# Editing a minibinder against an Actinoalloteichus thioesterase

Target thioesterase: MTSPESTPMDVPARFGHFGPAQIHFEDLDANGAVHDSRYLLLVERAVMDYWFERGWHYDPPLSRFDDVCLVVRHVAIGFHTPIIGVGPITVHFWIDQVATSSLTYGFHVLSADLSVLHAEGSRTQVRSDPSTHHPITLSVEMVAEAHRLRRPRGFALGG

Starting binder: NYRIEIEFFPDSARFKYRDEDGTVFYFDFDLSDDESDLIFDPDNNRFAAFLIDPFLEKIRKKFFS

The two are predicted to dock like this:
Amino acid sequence: MTSPESTPMDVPARFGHFGPAQIHFEDLDANGAVHDSRYLLLVERAVMDYWFERGWHYDPPLSRFDDVCLVVRHVAIGFHTPIIGVGPITVHFWIDQVATSSLTYGFHVLSADLSVLHAEGSRTQVRSDPSTHHPITLSVEMVAEAHRLRRPRGFALGG
Amino acid sequence: NYRIEIEFFPDSARFKYRDEDGTVFYFDFDLSDDESDLIFDPDNNRFAAFLIDPFLEKIRKKFFS
């Protein structure tokens, strides 16, 4: 058979964003495995890095996006193969829903070569007024950028 | 394999743990003290990490350690 392995040309297009991350010694428990609590921090950092690169900033005068106050409303994570030792890993994330005031991400925590699933889940953030705590409609700029992260319809996901 | 879900409210959080057999446990965390005002920190992405660590430590001590 000519070309028996799947080549990049035959693989469906990737979706979402693949953010590199690094496991450091302080992330490990006594058994050399990453503390379960660190996985969501890895996801949060990867998501934050994505938005920083696109002009988001926690200081409102510096931010391209008015949506500075984004409060985490819901997270879910399923743990699979533990991450062992220090080194690179990959956080793959996308957006499953863009609502009026909220964004819902899906994510995978993967080995650096994408071959091992360490964890998967979802994360929902709501734009909120920092003084009243009421939801605020997402800015047009944030919605436009978020659509670039939408999972294409028809991709099957575990979990 | 196990699964954790956390839902945040202004004064509280509900922590849901599903073990490998599919049994579900709920834990409610009171966020009404002044140190819990981290919910409204402009660096709100860090809030989930701070809150989750105490919950995960509590779960770890009760069910895994």

Nothing here is measured; every structure and outcome is a computed prediction.

## F9L

Is binding gained or reduced with F9L?

Prediction: Neither; it is about the same. Phe9, on the binder's first strand, only grazes target Arg73, and leucine makes no lasting contact, so little seems at stake. The starting design remains the running best.

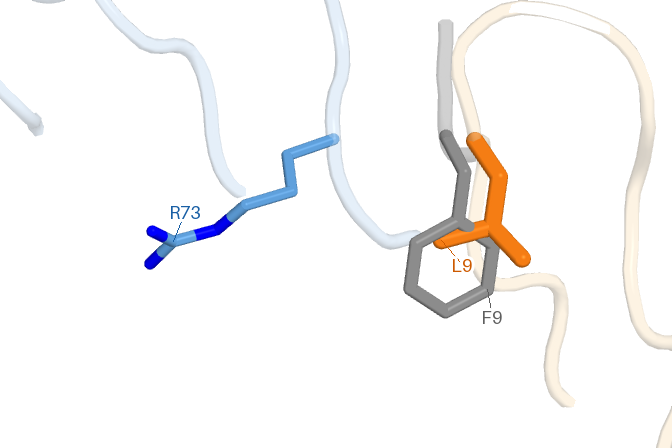
F9L beside target Arg73, with the old side chain gray, the new one orange and target residues blue. Here and below, any dashes link polar atoms that lie close in one sampled model; the text counts only contacts that most of the models share.

## N1S

Would you expect N1S to help this binder engage the target?

Prediction: Yes, it should help. At the binder's N-terminus, Asn1 brushes target Phe79 and His80, whereas the smaller serine settles against His80. The pose also shifts, so the benefit may not be purely local. N1S is kept.

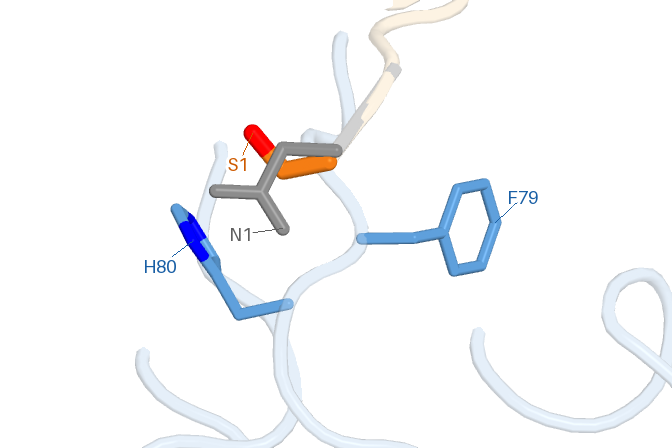
N1S with target Phe79 and His80.

## I4R, N45L and F47L

How do I4R, N45L and F47L alter the interaction?

Prediction: It is greatly diminished, and no reliable pose emerges. Before the edits, binder Ile4 pairs backbones with target Ile77 and packs against Phe79, loop residue Asn45 hydrogen-bonds to target Glu44, and helical Phe47 has no lasting contact. A charge in Ile4's hydrophobic surroundings could be costly, but no edit is isolated. All are dropped.

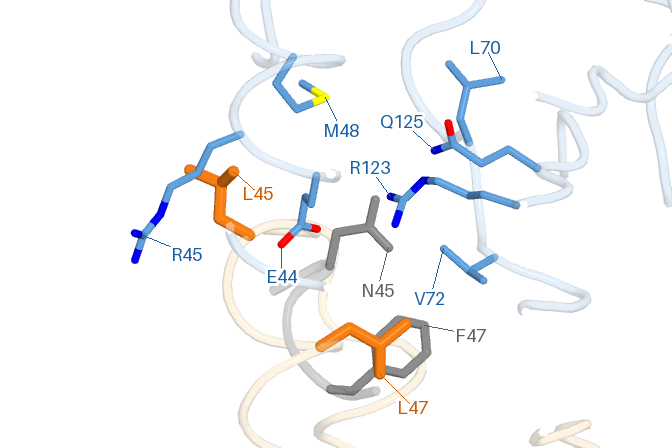
N45L and F47L laid onto the earlier pose, with target residues including Glu44, Met48 and Val72.

## E5Q and R46N

Is binding gained or reduced with E5Q and R46N?

Prediction: Reduced. On the first strand, Gln5 retains glutamate's packing against target Ala76 and adds a hydrogen bond to His74. On the helix, the shorter Asn46 loses arginine's contact with target Leu41, and the pose shifts. Either edit could be responsible; neither is kept.

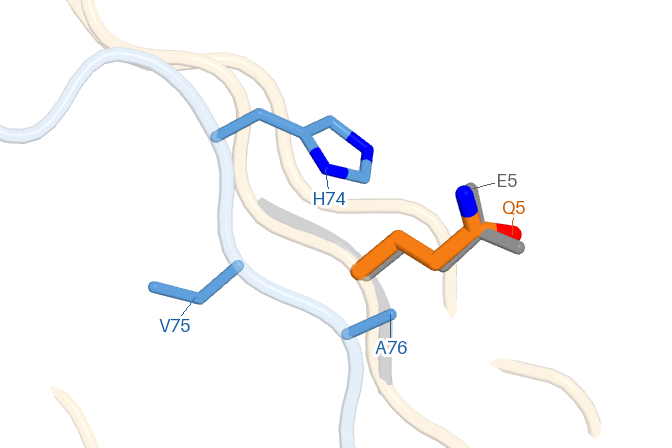
E5Q with target His74, Val75 and Ala76.

## E7T and K58Y

Would you expect E7T and K58Y to improve engagement?

Prediction: Yes, they should. Strand residue Thr7 rests against target His74, which glutamate only skims. On the helix, Tyr58 covers target Leu40 and Leu41, where lysine has no steady contact; an aromatic ring plausibly suits these leucines. In the shifted pose, binder Pro54's backbone hydrogen-bonds to target Ser37, and binder Phe55 meets target Asp36. Both edits are kept and share the credit.

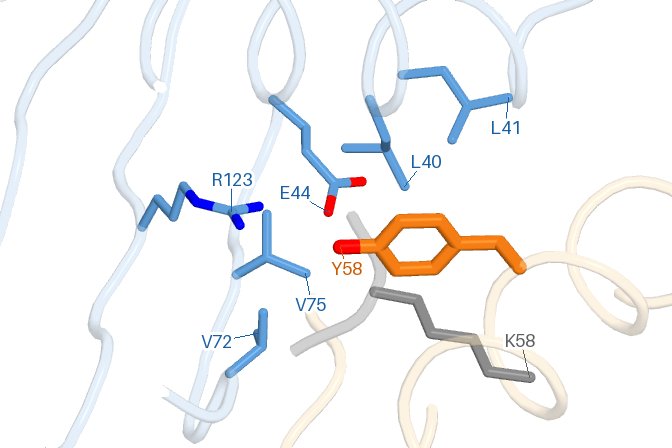
K58Y with the old binder laid onto the new pose, near target Leu40, Leu41 and Glu44.

## E5S

State how E5S alters the interaction.

Prediction: It is diminished. In the running best, binder Glu5 hydrogen-bonds to target His74 and packs against it and Ala76. Serine keeps only Ala76, probably because it is too short. Binder Thr7 picks up a hydrogen bond to His74, apparently without compensating. Glu5 stays.

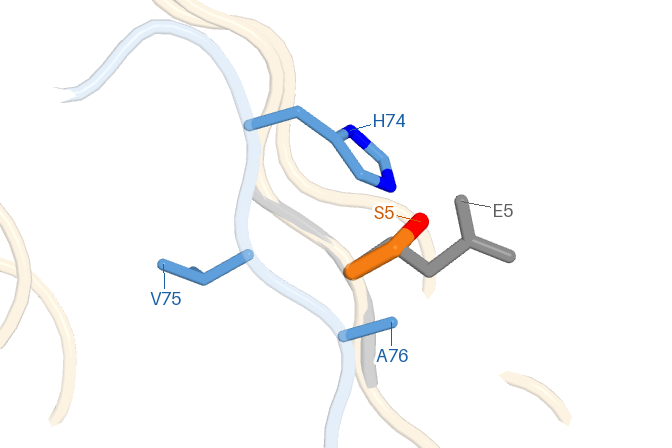
E5S with target His74, Val75 and Ala76.

## I4V and F55P

Is binding gained or reduced with I4V and F55P?

Prediction: Reduced. Binder Val4 preserves the backbone pairing with target Ile77 but not the packing. Proline gives up all of Phe55's contacts with target Asp36, Ser37, Leu40 and Phe79, and may distort the binder's helix. The pose shifts, and both edits are dropped.

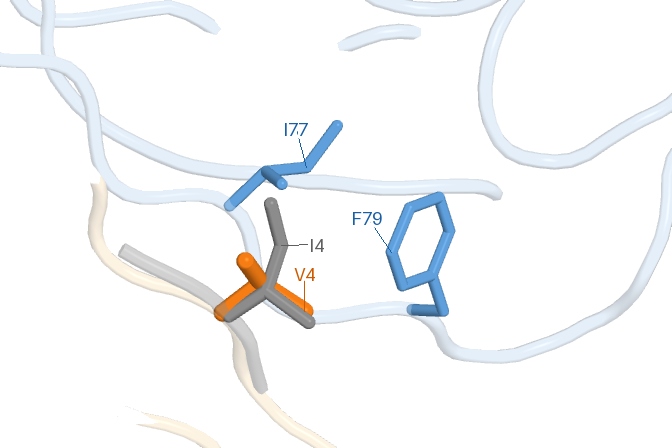
I4V with target Ile77 and Phe79.

## F55D

Would you expect F55D to help the binder engage?

Prediction: No, it should hinder engagement severely. Aspartate holds none of the ring's contacts, and as the pose shifts, binder Pro54 loses target Ser37 and binder Tyr58 loses target Leu40. This lone edit suggests that Phe55 anchors the helix on a partly hydrophobic patch that a small, charged group cannot cover. Phe55 stays.

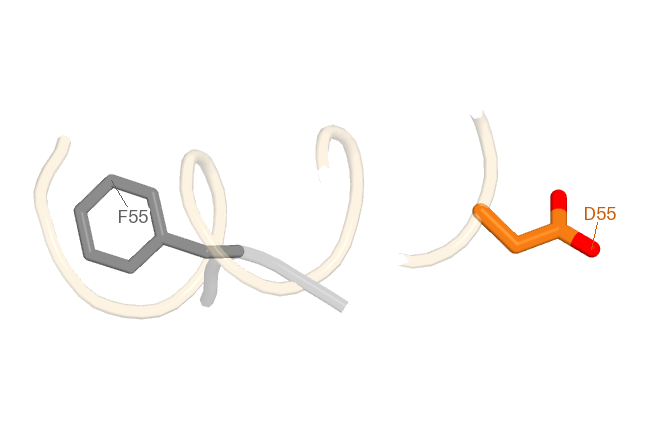
F55D with the old binder laid onto the new pose and no target residue near enough to draw.

## I4L

How does I4L alter the interaction?

Prediction: Its strength is essentially unaltered. Binder Leu4 keeps the backbone pairing with target Ile77 but loses the side-chain contact. The pose shifts, with binder Ile52 gaining target Ser37 and Leu40 while binder Phe55 leaves Asp36 and Ser37. These changes may cancel. Ile4 stays.

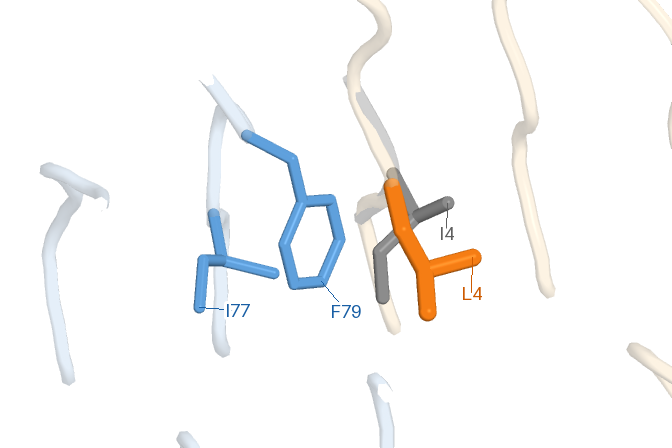
I4L with target Ile77 and Phe79.

## E57D, I59V and K62I

Is binding gained or reduced with E57D, I59V and K62I?

Prediction: Gained. All sit on the binder's helix, where positions 57 and 59 make no steady contact before or after. Ile62 gives up lysine's salt bridge to target Glu44 but still packs against Val72. A nonpolar side chain may suit that valine better, though the contacts do not clearly explain the gain. All three are kept.

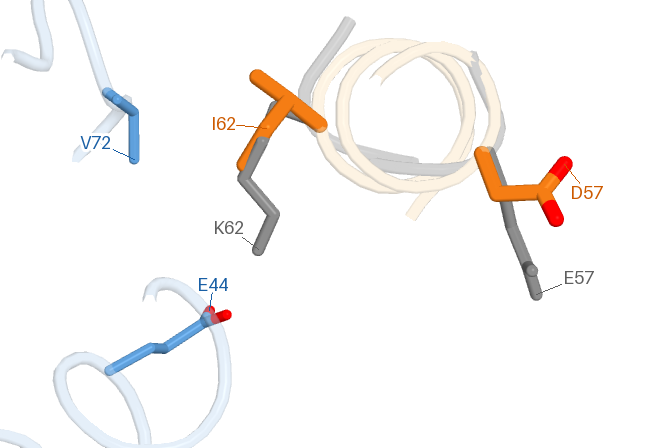
K62I and E57D with target Glu44 and Val72.

## D30K

Would you expect D30K to aid engagement?

Prediction: Yes, it should. Neither aspartate nor lysine at this position on the binder's third strand steadily touches the target, so contacts offer no explanation. Reversing the charge might act through the binder's fold or longer-range electrostatics. D30K is kept.

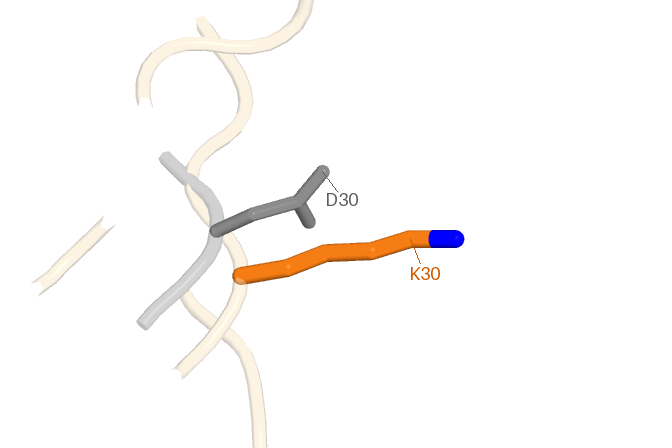
D30K, with no target residue near enough to draw.

## I6G and F8Q

State how I6G and F8Q alter the interaction.

Prediction: It is sharply diminished, with no dependable pose. In the running best, binder Ile6 and Phe8 pair backbones with target Val75 and Arg73, and their side chains cover Val75, Val72 and Arg73. Glycine removes a side chain and tends to destabilize strands, making it a plausible but unproven culprit. Both edits are dropped.

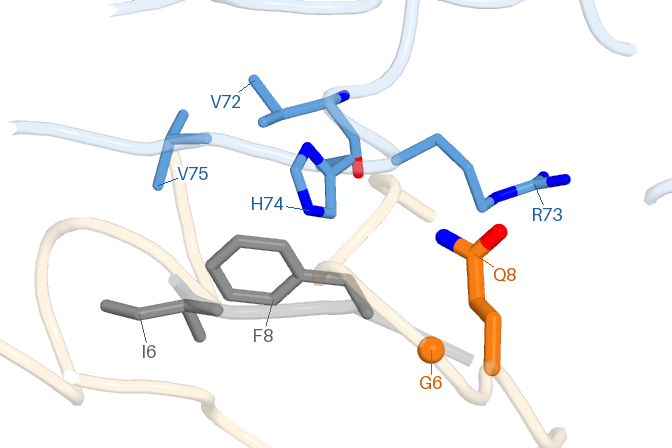
F8Q and I6G laid onto the earlier pose, with target Val72, Arg73, His74 and Val75.

## P54E

Is binding gained or reduced with P54E?

Prediction: Neither; it hardly changes. On the binder's helix, Glu54 retains the backbone hydrogen bond to target Ser37 and adds a bond to Asp36's backbone. It also brings its negative charge close to Asp36's, which may offset the new bond. Pro54 stays.

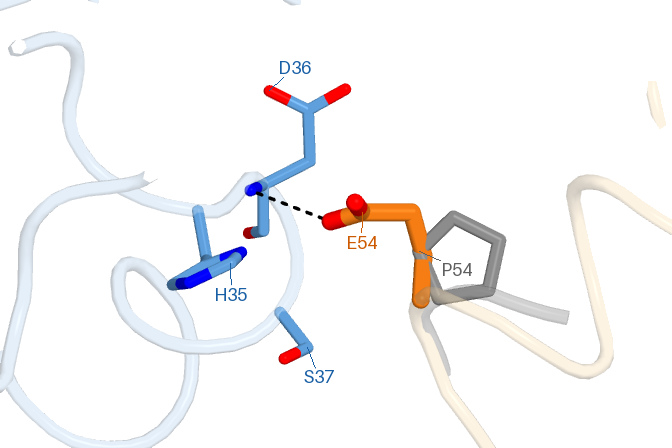
P54E with target His35, Asp36 and Ser37.

## S1M, F8E and K61H

Would you expect S1M, F8E and K61H to help engagement?

Prediction: No, it seems unaffected. Binder Met1 trades a hydrogen bond to target Phe79's backbone for packing against Phe79 and His80. Glu8 still pairs with target Arg73 and lies against it and Val72, suggesting that a ring is not essential here. On the helix, His61 replaces lysine's salt bridge to target Glu44 with a hydrogen bond and loses Leu41. None is kept.

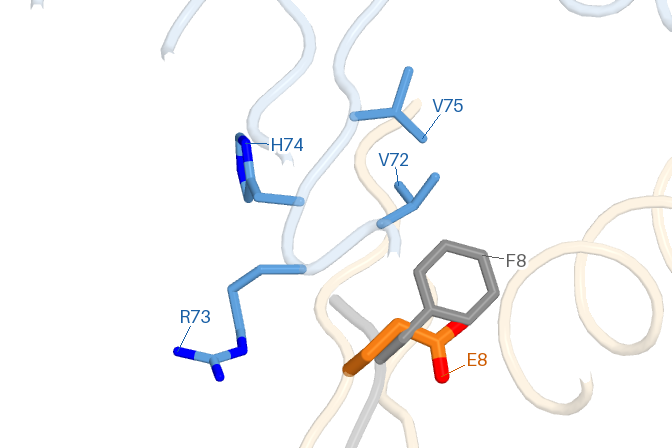
F8E with target Val72, Arg73, His74 and Val75.

## R3A, I4M and F8M

How do R3A, I4M and F8M alter the interaction?

Prediction: It is diminished. The first strand's backbone pairing survives, but binder Ala3 loses arginine's salt bridge to target Glu120 and most of its contact with Gly78, while Met8 loses target Val72. Met4 still pairs with target Ile77. The lost side-chain contacts plausibly matter, though their effects cannot be separated. All are dropped.

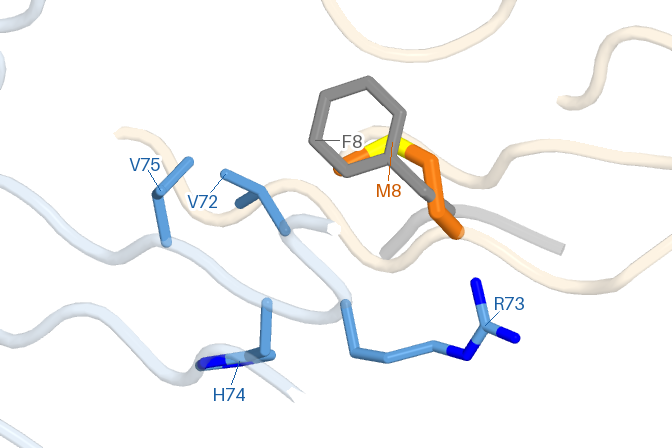
F8M with target Val72, Arg73, His74 and Val75.

## S1L, Y2K and I6M

Is binding gained or reduced with S1L, Y2K and I6M?

Prediction: Greatly reduced. Binder Leu1 touches target His80 but loses the hydrogen bond to Phe79. Lys2 swaps tyrosine's hydrogen bond to target Asp36 for a salt bridge, and Met6 retains target Val75. These look like fair exchanges, yet the pose shifts, breaking binder Arg3's bridge to target Glu120 and binder Pro54's bond to target Ser37. No single edit can be blamed, and none is kept.

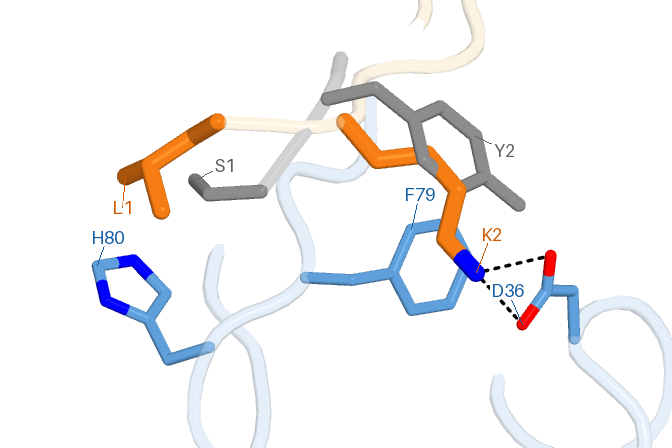
Y2K and S1L with target Asp36, Phe79 and His80.

## P10K, F47E and K61R

Would you expect P10K, F47E and K61R to help engagement?

Prediction: Yes, they should. Binder positions 10, in a loop, and 47, on the helix, have no steady target contact either way. Arg61 keeps the salt bridge to target Glu44 but loses Leu41. Arginine may suit that carboxylate, but the contacts leave the gain unexplained. All three are kept.

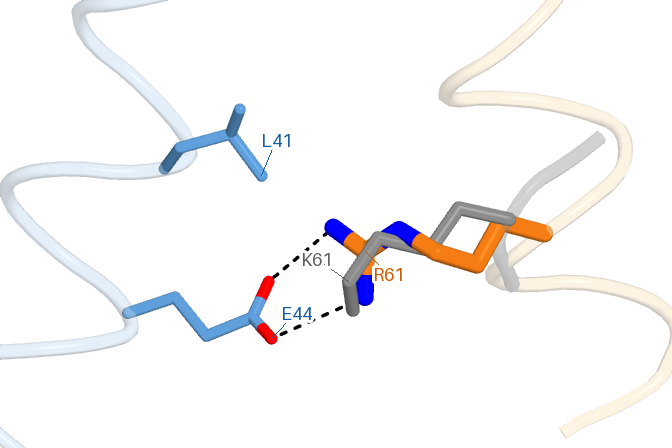
K61R with target Leu41 and Glu44.

## What this target wants

The best design carries N1S, E7T, P10K, D30K, F47E, E57D, K58Y, I59V, K61R and K62I. It is predicted to bind far better than the start, with a confidently modelled interface.

Final binder: SYRIEITFFKDSARFKYRDEDGTVFYFDFKLSDDESDLIFDPDNNREAAFLIDPFLDYVRRIFFS

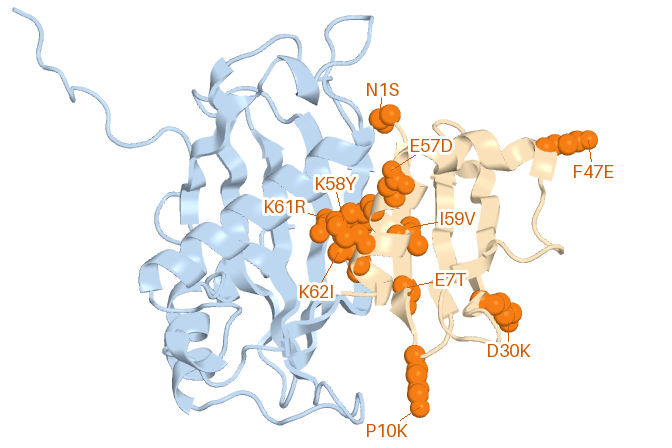
The final complex, with the target pale blue, the binder pale orange and side chains that differ from the start as orange spheres.

The predictions favor a binder strand whose positions 2, 4, 6 and 8 pair backbones with target Phe79, Ile77, Val75 and Arg73. Tyrosine suits position 2, beside target Asp36, and branched hydrophobic residues suit 4 and 6, while 8 appears more tolerant. Between them, long polar side chains are favored: Arg3 for target Glu120 and Glu5 for target His74.

On the binder's helix, the predictions favor Phe55 and Tyr58 around target Leu40, a positive charge at 61 facing target Glu44, and a nonpolar residue at 62 against target Val72.

The clearest things to avoid are a small acidic residue at 55 and shortening Glu5 to serine. Proline at 55, arginine at 4, glycine at 6, alanine at 3 and lysine at 2 also warrant caution, though each fares poorly only in tests that include other edits.